# Redesigning a helical minibinder against the dynein heavy chain C-terminal domain

The target is a dynein heavy chain C-terminal domain-containing protein from Bilateria, and the sequence shown may be one domain of it. Dynein is a motor protein that moves along microtubules.

Target sequence: MMYNDVLLRCRELDSWTQDLSLPNVVWISGLFNPQSFLTAVMQSLARKNEWPLDKMNLTVDVTKKFKEEFNQPAREGAYIYGLFMEGARWDIQGGTIAEARLKELTPSMPVIAVRAIPNDRQESRNTYECPVYKTKLRANTYIWTFSLKSRERPAKWVLAGVALLLSV

The binder is a 76-residue minibinder whose first two helices supply most of the interface.

Starting binder sequence: SIAEFLERLFKYLMERLKRKAKREKSAEVYEKVGNILLLIYYNLPDFLSPEVKEEYRKTLKEIEEAYEEEKRKERQ

The two are predicted to dock like this:
Amino acid sequence: MMYNDVLLRCRELDSWTQDLSLPNVVWISGLFNPQSFLTAVMQSLARKNEWPLDKMNLTVDVTKKFKEEFNQPAREGAYIYGLFMEGARWDIQGGTIAEARLKELTPSMPVIAVRAIPNDRQESRNTYECPVYKTKLRANTYIWTFSLKSRERPAKWVLAGVALLLSV
Amino acid sequence: SIAEFLERLFKYLMERLKRKAKREKSAEVYEKVGNILLLIYYNLPDFLSPEVKEEYRKTLKEIEEAYEEEKRKERQ
């Protein structure tokens, strides 16, 4: 992690507390603790809807938009940005994982909407359970698994080593 | 050290939020401060002292209680 990254994170915190405002889209890769942030999204939604926390799952929806196109925060949950895909790419038009292109090693993801839903409402078909890591070294930097839409069998993406990264 | 700097920074940010909340004493400001405190609390680095983390938790509880009190004073 570069020294400049720490300074950028501190400027975000200063701005939030000075203006009493949160950004419309959260820079998740700039957080000191992105895993705890995702837990907080689940806890907030569980409390708001009076759902038991142990009967909920985090769900994501990859939008077709980038951070500049959002002028309001998410009504429930959060919009996040700052993720990169390795091993594949996200087909924005098709809303699905697609095969990597030769010149795109770790393309950036569009904004992702993060929400929580009851376990019995979760769609399990046509998804790939995509691990999220803090760095491209992966190893001990795992933070979460996102269920991403996929038209291919999960084995294809497992064999290609498909993951989301917070930094490249 | 960066760890000492961040420890002081997080303490400073918490005090700034507390001052803004106490100055305005409105449900709207308590809600905004509470939302920001919650986001920061879950973003606290793991290396921060348990004392600072506990101060954040206590402050968040205080702000939530103040919000609920102001909501009771308001219609709807």

The site poses a mixed chemical problem. Target residues W16, L20, L22 and F37 offer greasy surface that rewards close hydrophobic packing. Around them lie an acidic residue, D14, a basic one, R47, and a loop at L31, F32 and N33 whose backbone can hydrogen-bond. A binder therefore has to bury nonpolar side chains while still satisfying charges and polar groups nearby. In the starting model, L39 and I36 on helix 2 cover much of the greasy patch, R16 on helix 1 pairs with D14, and N43 on helix 2 reaches the loop.

Nothing here is measured: the complexes are models, and every effect on binding is a computed estimate drawn from them. Each round applies one or more substitutions to the incumbent, the best design so far.

## 1. F5Y, L6P and R16Q

All three substitutions fall on binder helix 1, and together they give a lower predicted affinity, so the starting design remains the incumbent. R16 forms a salt bridge with target D14, hydrogen-bonds to T17 and lies against T17 and Q18; Q16 holds none of these contacts steadily. P6 moves from F32 to C10, while Y5 gains packing on L7. The loss of positive charge beside D14 probably contributes, but the three effects cannot be separated.

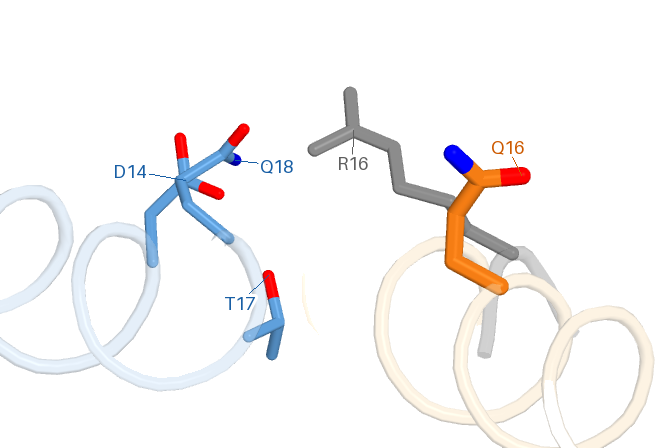
Close-up of R16Q with target residues D14, T17 and Q18; the old side chain is gray, the new one orange and the target blue. Dashes in these pictures mark polar contacts in a single prediction; a bond that most other predictions lack is treated as absent in the text.

## 2. I36V

This single substitution, in the middle of binder helix 2, leaves predicted affinity about level, and the incumbent stays. I36 packs on target W16, L20, S21 and L22. V36 keeps W16, L20 and L22, gives up S21 and picks up T17. Valine is slightly smaller but equally nonpolar, which likely explains why so little changes.

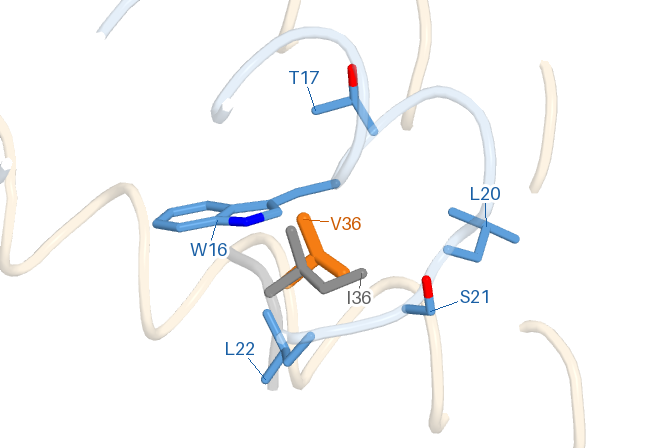
Close-up of I36V with target residues W16, T17, L20, S21 and L22.

## 3. L6G, I36L and N43Y

One substitution on helix 1 and two on helix 2 produce a far lower predicted affinity; the incumbent is kept. Beforehand, L6 packs on target F32, I36 covers the W16 and L20 region, and N43 packs on L31 and F32 while hydrogen-bonding to the backbone of F32 and N33. The model finds no placement it trusts for the new binder, so its contacts cannot be compared. Glycine removes the greasy side chain at 6 and tyrosine puts a bulky ring at 43, but which change matters most is unresolved.

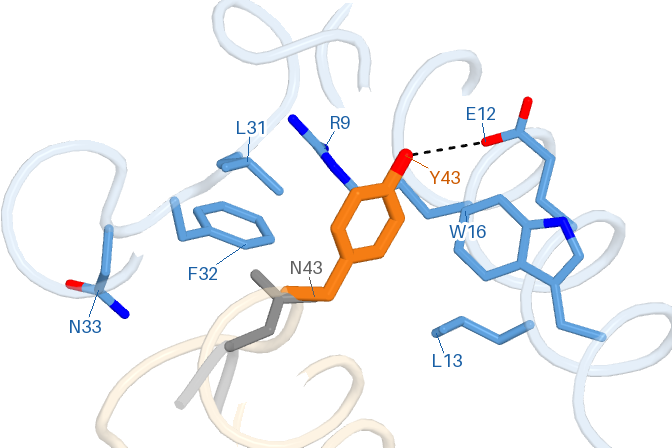
Close-up of N43Y with target residues R9, E12, L13, W16, L31, F32 and N33.

## 4. K20Y

Replacing this lysine near the end of binder helix 1 brings a predicted loss, and the design is not carried forward. K20 hydrogen-bonds to the backbone of target Q18 and packs on Q18 and L20. Y20 retains the hydrogen bond and the L20 contact but no longer packs on Q18. Nearby, K32 also loses its contact with L20. The rigid aromatic ring may suit this polar edge less well than lysine's flexible chain.

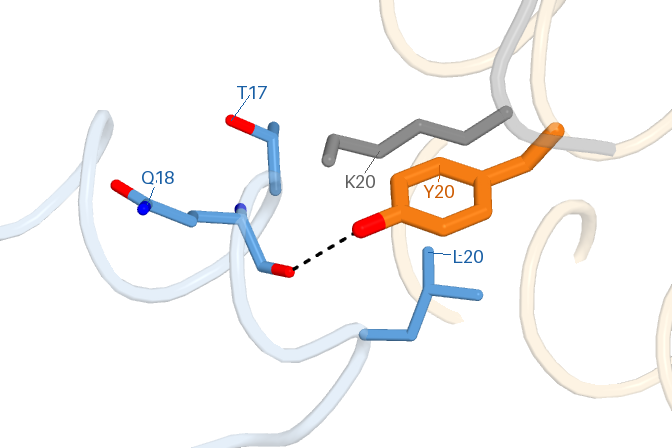
Close-up of K20Y with target residues T17, Q18 and L20.

## 5. L39F

With this one substitution on helix 2, predicted affinity is far higher, and the L39F design becomes the incumbent. L39 already packs on target W16, L22 and F37. F39 keeps all three and extends onto A40, V41 and S44. Elsewhere, N35 gains a hydrogen bond to S44 and the backbone of G34 gains one to R47, although L44 loses its backbone bond to N33. Since nothing else is changed, the gain belongs to this substitution, and the larger aromatic side chain filling more of the greasy patch is the likely reason.

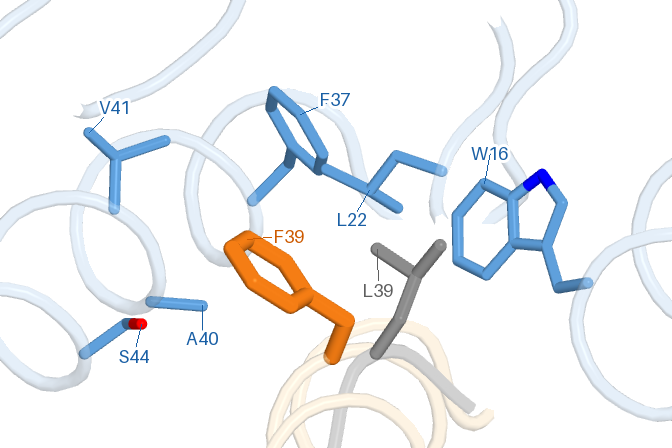
Close-up of L39F with target residues W16, L22, F37, A40, V41 and S44.

## 6. E31S, G34A and Y42K

These three helix 2 substitutions leave predicted affinity essentially unchanged, and the incumbent holds its place. Position 31 has no steady target contact before or after. G34 loses its backbone hydrogen bond to target R47 on becoming alanine. Y42 packs on S36, T39, A40 and Q43 and hydrogen-bonds to Q43; K42 keeps only S36 and A40. Why these losses cost so little is not evident from the contacts.

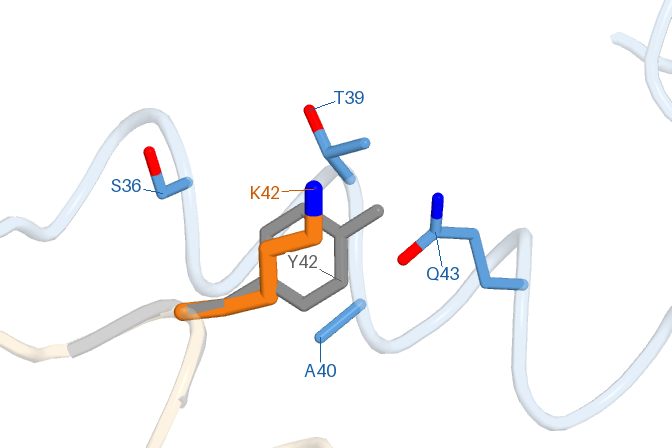
Close-up of Y42K with target residues S36, T39, A40 and Q43.

## 7. L6E, L13F and Y42T

Two helix 1 substitutions and one on helix 2 lead to a far lower predicted affinity, so the incumbent survives. L6 packs on target F32, binder L13 on target L13 and T17, and Y42 on the S36 to Q43 stretch. No trustworthy pose emerges for the new design. A charged glutamate is a poor replacement for leucine against F32, which may be part of the trouble, but the round cannot assign blame.

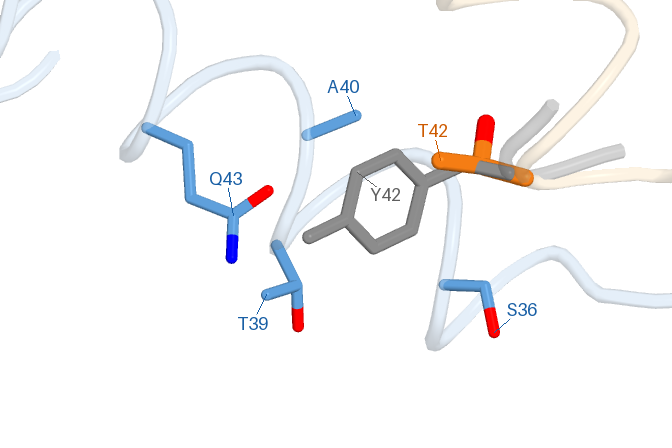
Close-up of Y42T with target residues S36, T39, A40 and Q43.

## 8. R16Y, K32V and E64I

Spread across all three binder helices, these substitutions also come out far lower in predicted affinity and are set aside. In the incumbent, R16 pairs with target D14, K32 packs on L20, and E64 on helix 3 forms a salt bridge with R47. The new complex has no reliable placement. Each replacement is uncharged, so neither salt bridge could form as before, a plausible but unisolated cause.

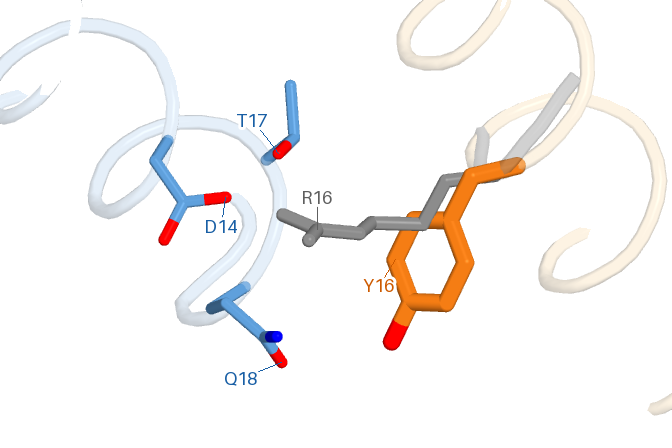
Close-up of R16Y, laid onto the earlier design's pose, with target residues D14, T17 and Q18.

## 9. L6Y, L9N and D46N

Here the outcome is a lower predicted affinity from two helix 1 substitutions and one on helix 2; the incumbent is unchanged. Y6 keeps the packing on target F32 and adds V6 and C10. By contrast, L9 rests on C10, whereas N9 scarcely reaches it, and N46 loses the slight contact D46 has with N33. The backbone bond from G34 to R47 goes too. Polar asparagine in place of greasy leucine at 9 may outweigh what Y6 gains.

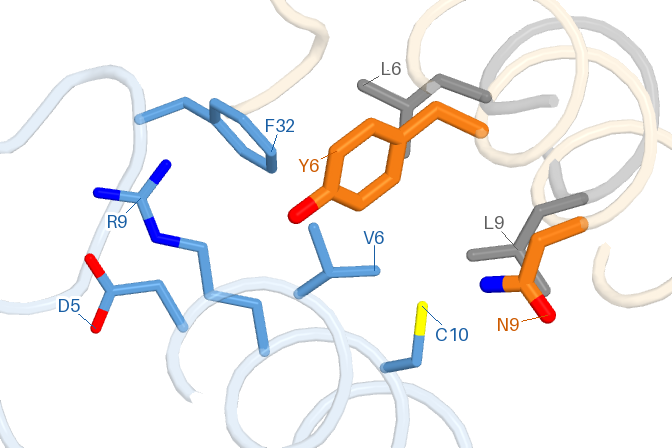
Close-up of L6Y and L9N with target residues D5, V6, R9, C10 and F32.

## 10. R16K, I36F and I40A

This set, one substitution on helix 1 and two on helix 2, is far lower in predicted affinity, and the incumbent continues. R16 is the partner of target D14, I36 packs on W16, T17, L20 and S21, and I40 packs on W16. The model commits to no pose afterwards. Lysine preserves the positive charge, so charge loss cannot be the explanation; the altered sizes at 36 and 40 are possible contributors.

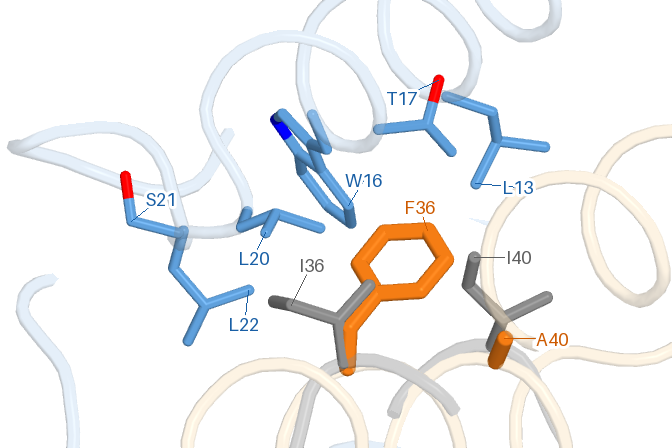
Close-up of I36F and I40A with target residues L13, W16, T17, L20, S21 and L22.

## 11. F5L, N43Q and E70A

Predicted affinity is higher with this trio, from helices 1, 2 and 3 respectively, and the combined design becomes the incumbent. N43 packs on target L31 and F32 and hydrogen-bonds to the backbone of F32 and N33. Q43 keeps all of that and adds packing on L13, W16 and N33. L5 and A70 make no steady target contact, and F10 loses its packing on L13 and F32. Glutamine's extra length with the same polar group is a likely source of the gain, though the round does not isolate it.

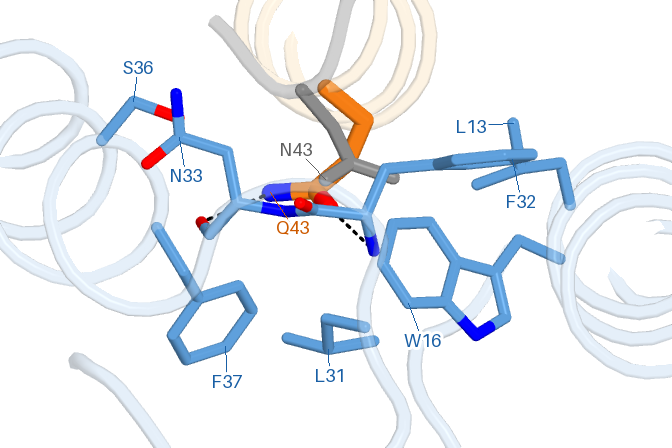
Close-up of N43Q with target residues L13, W16, L31, F32, N33, S36 and F37.

## 12. L5F, L38I and Y42E

Returning phenylalanine to position 5 on helix 1 and changing two helix 2 residues gives a predicted loss, and the incumbent stands. I38 keeps target A40 and Q43 but trades S44 for R47. E42 still hydrogen-bonds to Q43 and packs on S36 and A40, yet loses T39 and its backbone bond to S36. The smaller contact surface of glutamate may play a part, but three changes are entangled here.

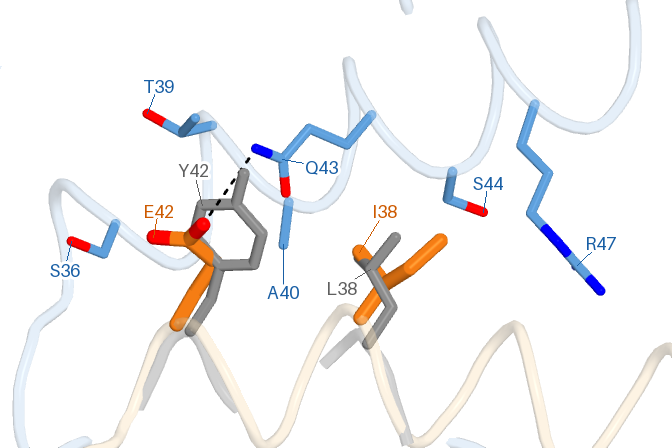
Close-up of Y42E and L38I with target residues S36, T39, A40, Q43, S44 and R47.

## 13. Y42E

Tested alone on helix 2, this substitution leaves predicted affinity about the same, so the incumbent is retained. E42 keeps its backbone hydrogen bond to target S36 and its packing on S36 and A40, while contact with T39 and Q43 disappears. The position seems to tolerate a charged side chain. The loss in round 12 therefore probably involves L5F, L38I or the combination.

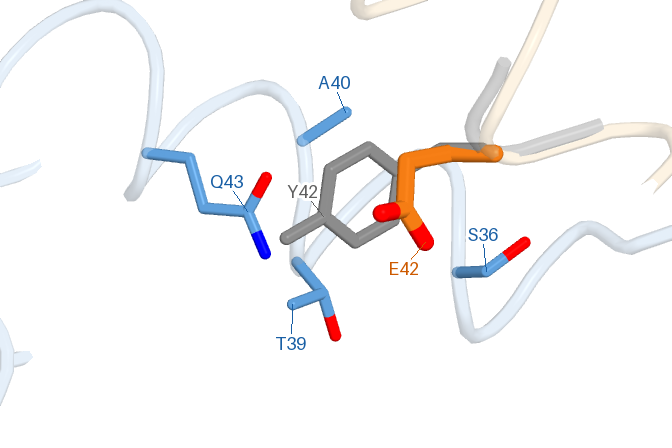
Close-up of Y42E with target residues S36, T39, A40 and Q43.

## 14. L9P

A proline within binder helix 1 lowers predicted affinity, and the incumbent remains. P9 still packs on target C10, as L9 does, so the direct contact does not explain the result. The changes lie elsewhere: L6 leaves F32 for Y3 and V6, I36 loses L22, and L38 loses A40. Proline fits poorly inside a helix, which may be what disturbs the neighbors.

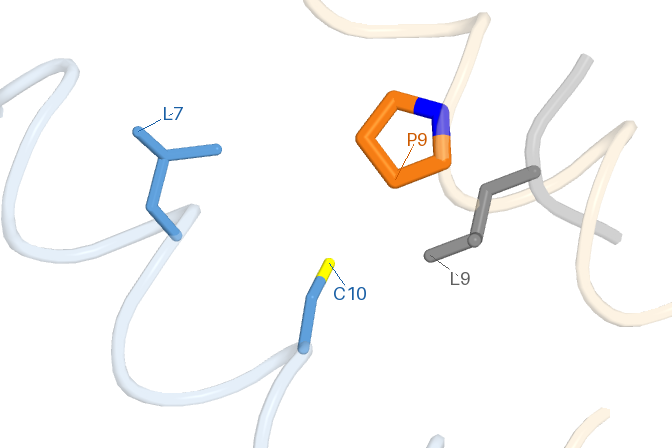
Close-up of L9P with target residues L7 and C10.

## 15. L13F, L38V and Q43V

One helix 1 substitution and two on helix 2 result in a far lower predicted affinity; the incumbent is not replaced. F13 actually adds target C10 and D14 to the L13 and T17 contacts. V38, however, loses its steady contacts with A40, Q43 and S44, and V43 gives up the hydrogen bonds to the F32 and N33 backbone along with most of its packing. Nonpolar valine cannot replace glutamine's hydrogen bonds, a likely contributor within this inseparable set.

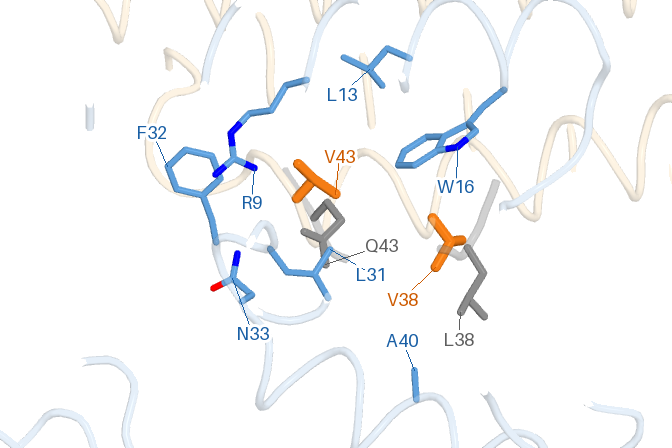
Close-up of Q43V and L38V with target residues R9, L13, W16, L31, F32, N33 and A40.

## The final design

The overall best is the incumbent from round 11, which carries F5L, L39F, N43Q and E70A relative to the start. Its predicted affinity is far higher than that of the starting design, and its modelled interface is confident.

Final binder sequence: SIAELLERLFKYLMERLKRKAKREKSAEVYEKVGNILLFIYYQLPDFLSPEVKEEYRKTLKEIEEAYEEAKRKERQ

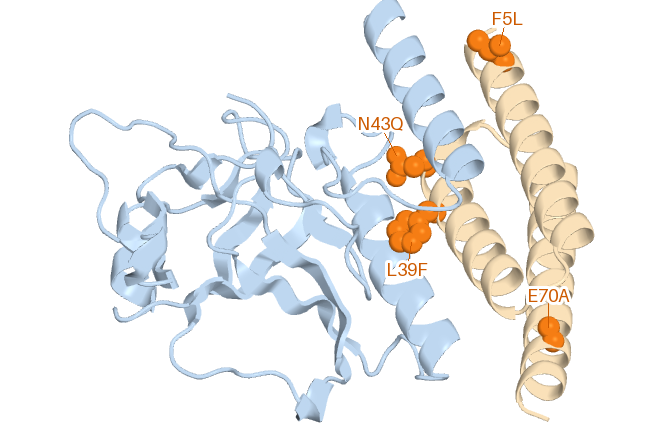
The whole final complex, with the target pale blue, the binder pale orange and the side chains that differ from the start shown as orange spheres.

## What this target wants from a binder

The predictions favor a greasy core on helix 2 framed by polar and charged contacts. The clearest lesson is position 39, where a large aromatic side chain covers target W16, L22, F37, A40 and V41 better than leucine. Position 36 wants a nonpolar side chain: isoleucine and valine perform alike, while leucine and phenylalanine appear only in mixed rounds that fare far worse.

Position 43 appears to need a polar side chain long enough to pack while bonding to the F32 and N33 backbone. Glutamine does this in the best design; tyrosine and valine occur in poor combinations, so the evidence is suggestive. Position 42 is more forgiving, since glutamate alone matches tyrosine.

On helix 1, arginine at 16 suits acidic D14. Every replacement accompanies a predicted loss, even lysine, but never in isolation. Lysine at 20 is preferred to tyrosine. Leucine at 9 is worth keeping, and proline there is best avoided. Leucines at 6 and 13 are also the cautious choice, because every round that changes them loses ground, although other substitutions are always present.

Near basic R47 and K48, acidic residues such as E64 and E31 are sensible partners. E68 lies close to acidic E50, a like-charge pairing that no round tests.